The starting design is an antibody Fv modelled against the strands and adjoining loops of an SHSP domain-containing protein from Hadarchaeum. Every structure and every effect on binding described here is a computed prediction rather than a measurement.

Target: MVKLPMVAPEICAHYHSGQRYEIHVKLPMVKKENIELSFSKKGFCIKAPRDDVVFATCYKLELPVDTNRIKTKYYDVEGLLEIIAPLLKPVKTKRIPIE

Starting design: VH: EVQLQQSGPELVKPGASVKVSCKASGYTFTRFSMYWVKQNHGESLEWIAYIFTRGGFTFYNQKFQGKATVTLDKSSSTAFMHLNSLTSEDSAVYYCARQNLGLDFWGQGTLVTVSA VL: QAVVTQESALTTSPGETVTLTCRSSTGIAISDYTVNWVQEKPDHLFSGLIGVFDEREPGVPARFSGSLTGDKAVLTITGAQTEDEAIYFCALEYNMEKVFGGGTKLTVL

Numbering runs sequentially along each chain. Binder residues are marked VH or VL, and unmarked residues belong to the target. CDR-H2 lies across E33, E36, K47 and P49, CDR-H3 reaches S40, and CDR-L2 covers the stretch from S40 to C45. CDR-L3 forms salt bridges with K3 and K47. Each candidate is made from and compared with the reference, the best design so far.

What happens when VL T34→S is combined with VL F53→P? The threonine grazes C58, while the phenylalanine, in CDR-L2, rests against K42, G43, F44 and K60.

Result: The pair is predicted to weaken binding greatly, and the candidate cannot be placed reliably on the target. Loss of the broad aromatic contact is a likely cause, though neither substitution is tested alone.

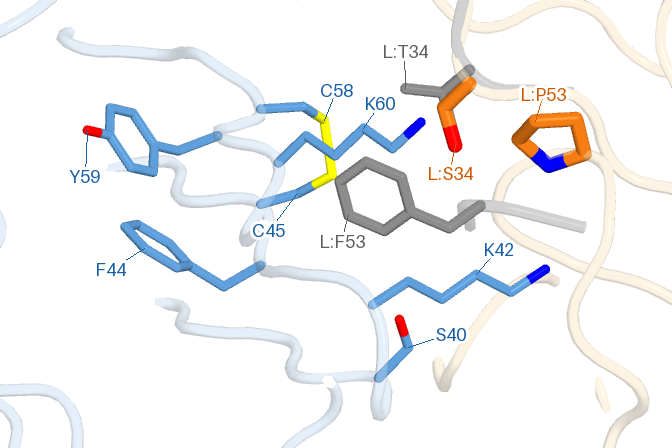
VL F53→P and VL T34→S are overlaid on the reference pose near K42, F44, C58 and K60, with old side chains gray, new ones orange and target residues blue. Only one of the repeated predictions is pictured each time, with dashes for its possible hydrogen bonds; some don't hold up in repeat predictions, and the text doesn't count them.

VH L101, in CDR-H3, leans on S40. How does VH L101→D fare?

Result: It is predicted to destabilize the complex severely, leaving the binding mode uncertain. A carboxylate probably pays to shed water here without finding a compensating partner.

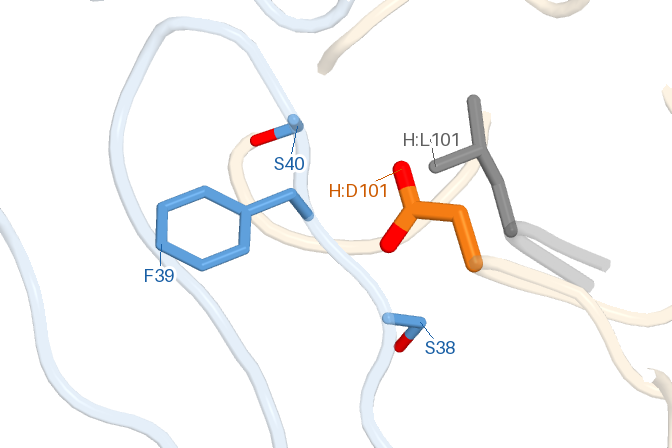
VH L101→D is shown beside S38, F39 and S40.

VH S33 in CDR-H1 hydrogen-bonds to E36, and VL E93 in CDR-L3 forms a salt bridge with K47. What follows from VH S33→A with VL E93→L?

Result: Weaker binding is predicted, with no dependable pose. Neither nonpolar replacement can make the original polar interaction, so either loss could be responsible.

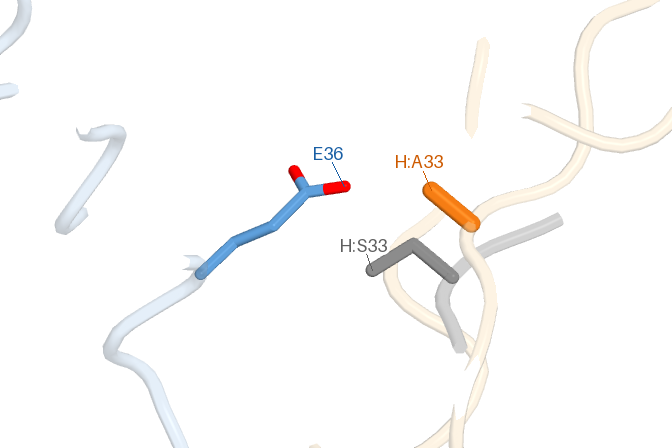
VH S33→A is shown with E36.

In CDR-H2, VH F52 lies against E36, K47 and P49, and VH G55 shares a backbone hydrogen bond with E33. What do VH F52→Y and VH G55→T do together?

Result: They are predicted to be very harmful, and no clear arrangement emerges. The added hydroxyl may crowd the interface, or threonine may disfavor a loop shape that glycine allows.

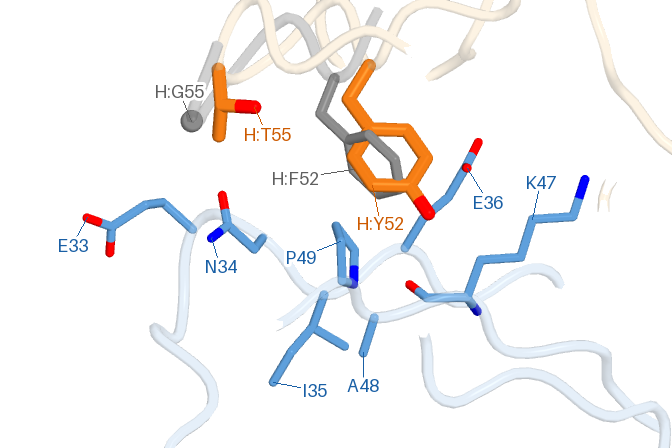
VH F52→Y and VH G55→T appear near E33, E36, K47 and P49.

How do VH F52→L, VH L101→P and VL T34→M fare together? The original residues contact, respectively, the patch around K47, S40 and, lightly, C58.

Result: The combination is predicted to be harmless but no real gain, so the reference stays. VH L52 meets N34 and E36, VH P101 meets S38 and C45, and VL M34 meets C45 and C58. This new packing may offset contacts lost elsewhere, including those of VH F57 with N34 and R50.

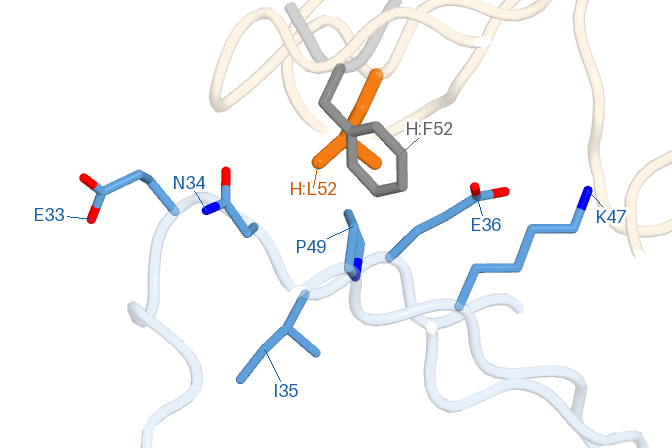
VH F52→L is shown among N34, E36, K47 and P49.

VH F57, in CDR-H2, sits against N34, P49 and R50. What is the effect of VH F57→Y?

Result: The substitution is predicted to strengthen binding, and this candidate becomes the reference. The ring still touches N34 and P49, though no longer R50, and a new hydrogen bond to D51 plausibly explains the gain.

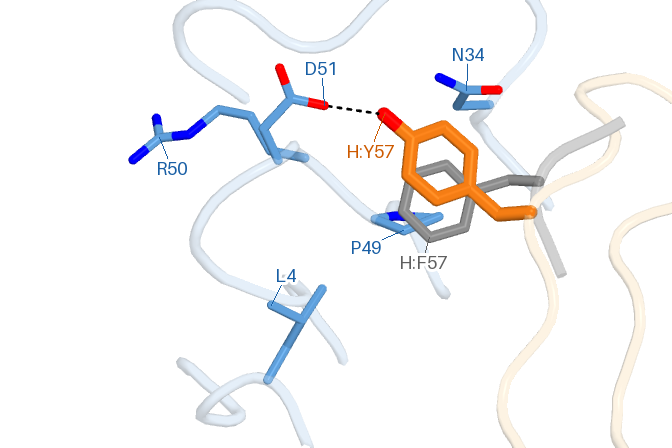
VH F57→Y is shown with N34, P49, R50 and D51.

What comes of combining VH F52→L, VH L101→R and VL E93→S? These replace the ring over E36, K47 and P49, the leucine at S40, and the acid paired with K47.

Result: A far less stable complex is predicted, its geometry unresolved. Since VH L52 is tolerated in an earlier combination, suspicion falls on the bulky, charged arginine or the missing salt bridge.

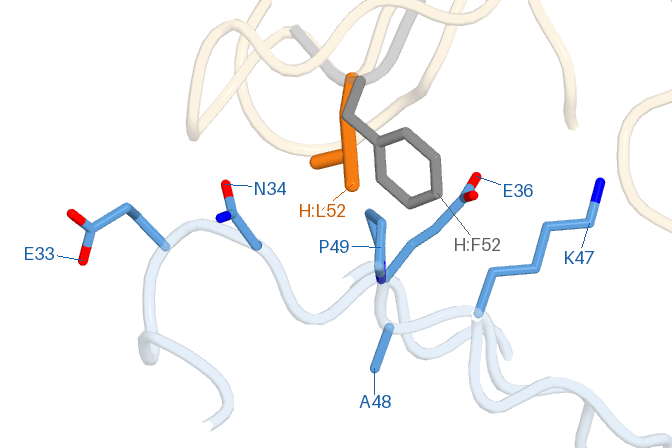
VH F52→L appears beside E36, K47 and P49.

VH T58, in CDR-H2, only brushes M1. How does VH T58→P turn out?

Result: It is predicted to be harmful. The proline makes no lasting target contact, but so small a loss hardly explains the outcome. Its rigid backbone may disturb the neighboring contact residues.

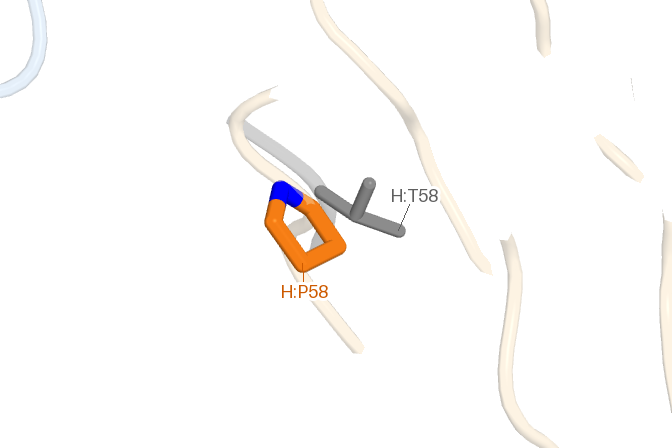
VH T58→P is shown with no target residue near enough to draw.

VH Y57 touches N34 and P49 and hydrogen-bonds to D51, while nearby VH F59 covers L4, P49 and V54. What do VH Y57→N and VH F59→I bring?

Result: Together they are predicted to stabilize the complex, and both enter the reference. VH N57 touches P49, and VH I59 just reaches V54. These sparser contacts do not explain the gain, although VH R54 no longer sits near the like-charged K32, which may help.

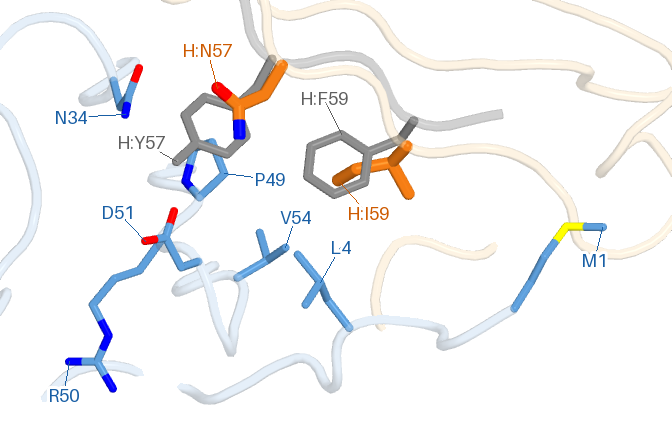
VH Y57→N and VH F59→I are shown near L4, P49, D51 and V54.

What happens when VH F52→R replaces the ring resting on E36, K47 and P49?

Result: Binding is predicted to weaken sharply, and no trustworthy pose is found. Arginine could in principle pair with E36, but it probably suits the nonpolar surface of P49 and the charge of K47 poorly.

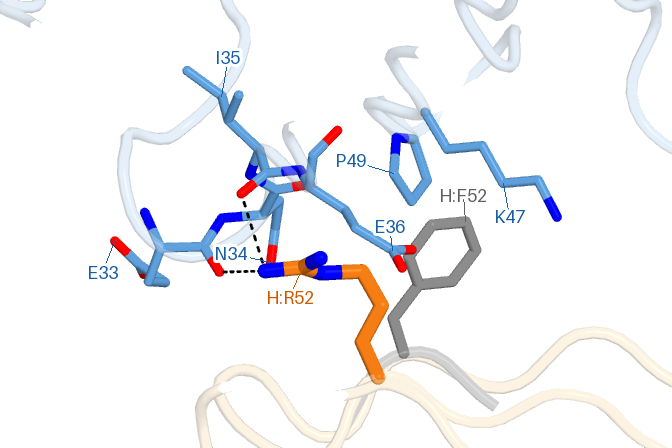
VH F52→R is shown among E36, K47 and P49.

VH R54, in CDR-H2, lies against E33. What does reversing its charge with VH R54→D do?

Result: The reversal is predicted to destabilize the complex. Aspartate still touches E33, so repulsion between the two acids is a reasonable explanation.

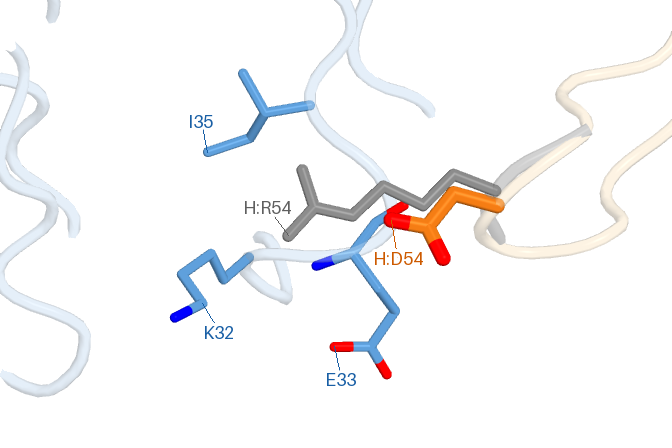
VH R54→D appears with K32, E33 and I35.

How do VH R54→Y, VH N57→Y and VL E55→D fare together? The arginine contacts E33 and the asparagine P49, while the CDR-L2 glutamate hydrogen-bonds to S40 and touches K42.

Result: The trio is predicted to be helpful and is carried forward in the new reference. VH Y54 stays against E33, while VH Y57 now lies on L4 and V54 and hydrogen-bonds to the L4 backbone. VL D55 keeps the S40 bond and adds a salt bridge with K42. Elsewhere, VH N100 gains a hydrogen bond to S38 and VH Y50 loses one to E36. The new polar links may contribute, but no single substitution can be credited.

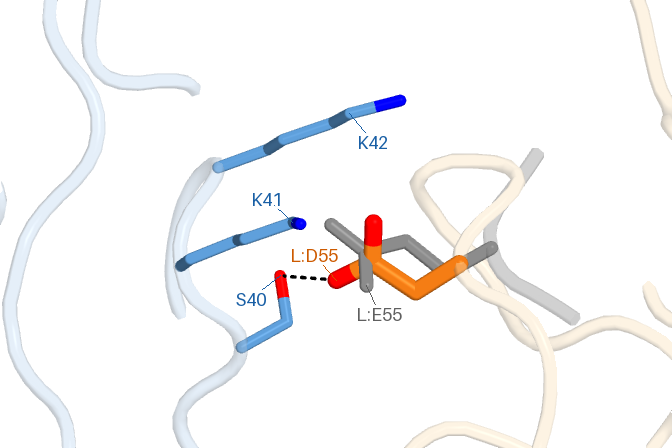
VL E55→D is shown beside S40, K41 and K42.

VH R31 in CDR-H1 skims E36, VH L101 nestles against S38, S40 and C45, and VL E97 in CDR-L3 pairs with K3. What follows from VH R31→M, VH L101→Y and VL E97→N?

Result: Much weaker binding is predicted, without a reliable placement. Tyrosine may be too large for the leucine's space, and asparagine cannot preserve the salt bridge.

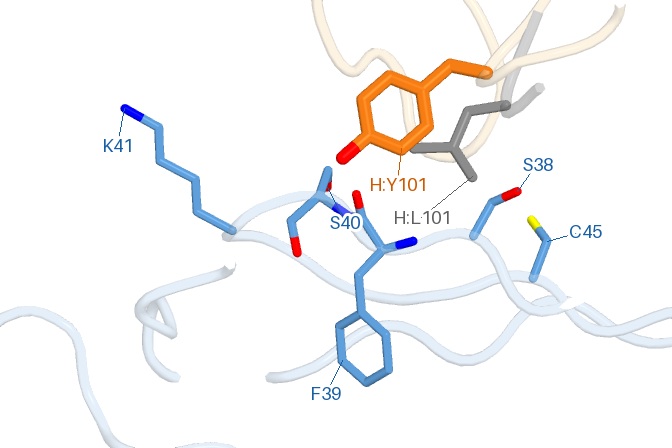
VH L101→Y is overlaid on the reference pose near S38, S40 and C45.

What is the effect of VH S33→T with VL N95→Y? The serine hydrogen-bonds to E36, and the CDR-L3 asparagine bonds to K3 through its backbone.

Result: The pair is predicted to be very harmful. VH T33 retains the E36 bonds, while VL Y95 trades the K3 bond for contact with M6. Hydrogen bonds from VH Y50 to K47 and from VH Y57 to L4 also disappear, suggesting that added bulk shifts the wider interface.

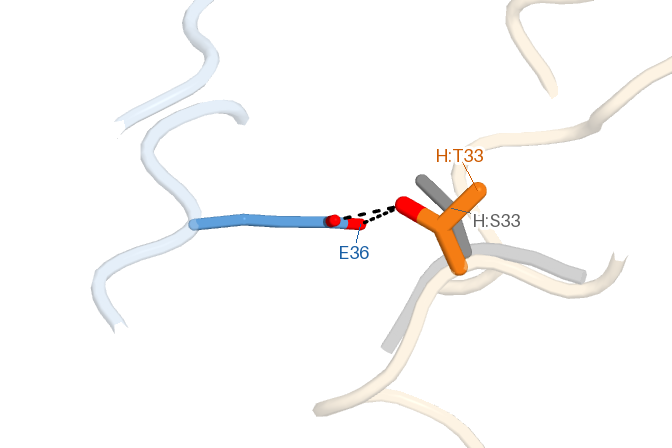
VH S33→T is shown next to E36.

VH Y54 rests on E33, while VH Q99 in CDR-H3 and VL T34 in CDR-L1 lightly touch K47 and C58, respectively. How do VH Y54→N, VH Q99→S and VL T34→S perform?

Result: They are predicted to weaken binding, and the reference stands. VH N54 adds a hydrogen bond to the E33 backbone, VH S99 has no persistent contact, and VL S34 still grazes C58. Losing the bonds from VH Y57 to L4 and VH N100 to S38 may outweigh the gains.

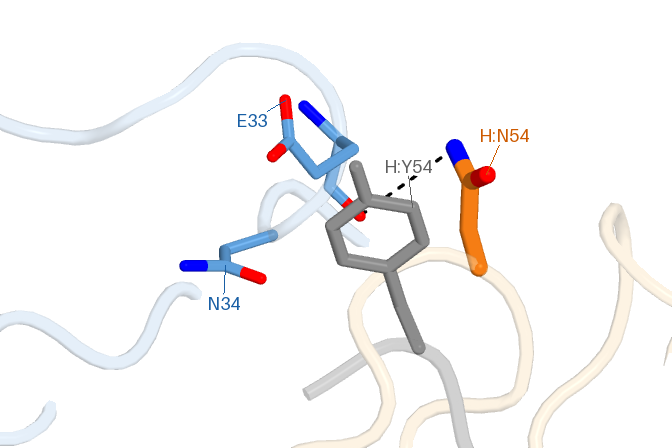
VH Y54→N appears with E33 and N34.

The best design overall carries VH R54→Y, VH F57→Y, VH F59→I and VL E55→D. It is predicted to bind far more strongly than the starting design, through a confidently modelled interface.

Final design: VH: EVQLQQSGPELVKPGASVKVSCKASGYTFTRFSMYWVKQNHGESLEWIAYIFTYGGYTIYNQKFQGKATVTLDKSSSTAFMHLNSLTSEDSAVYYCARQNLGLDFWGQGTLVTVSA VL: QAVVTQESALTTSPGETVTLTCRSSTGIAISDYTVNWVQEKPDHLFSGLIGVFDDREPGVPARFSGSLTGDKAVLTITGAQTEDEAIYFCALEYNMEKVFGGGTKLTVL

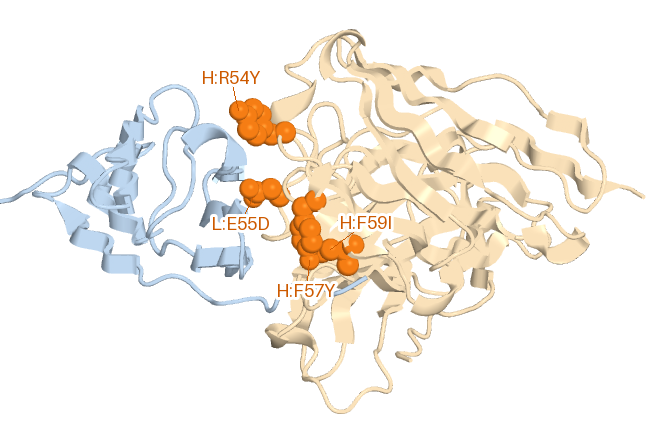
The whole final complex is shown with the target pale blue, the binder pale orange and side chains that differ from the start as orange spheres.

The predictions favor nonpolar packing by VH F52 on E36, K47 and P49, by VL F53 around F44, and by a modestly sized, uncharged residue at VH 101 near S40 and C45. Around these, they favor acids at VL 55, VL 93 and VL 97 facing K42, K47 and K3, respectively, and a small hydrogen-bonding side chain at VH 33 facing E36. Tyrosines at VH 54 and VH 57 with isoleucine at VH 59 complete the preferred surface. Much of this evidence comes from combined substitutions, and only VH F57→Y is predicted to help in a test of its own.

The clearest things to avoid are arginine at VH 52, aspartate at VH 54 or VH 101, and proline at VH 58. With less certainty, the predictions also argue against removing the VL F53 ring or the CDR-L3 acids, enlarging VH L101 or VH G55, and adding bulk at VH 33 and VL 95 together.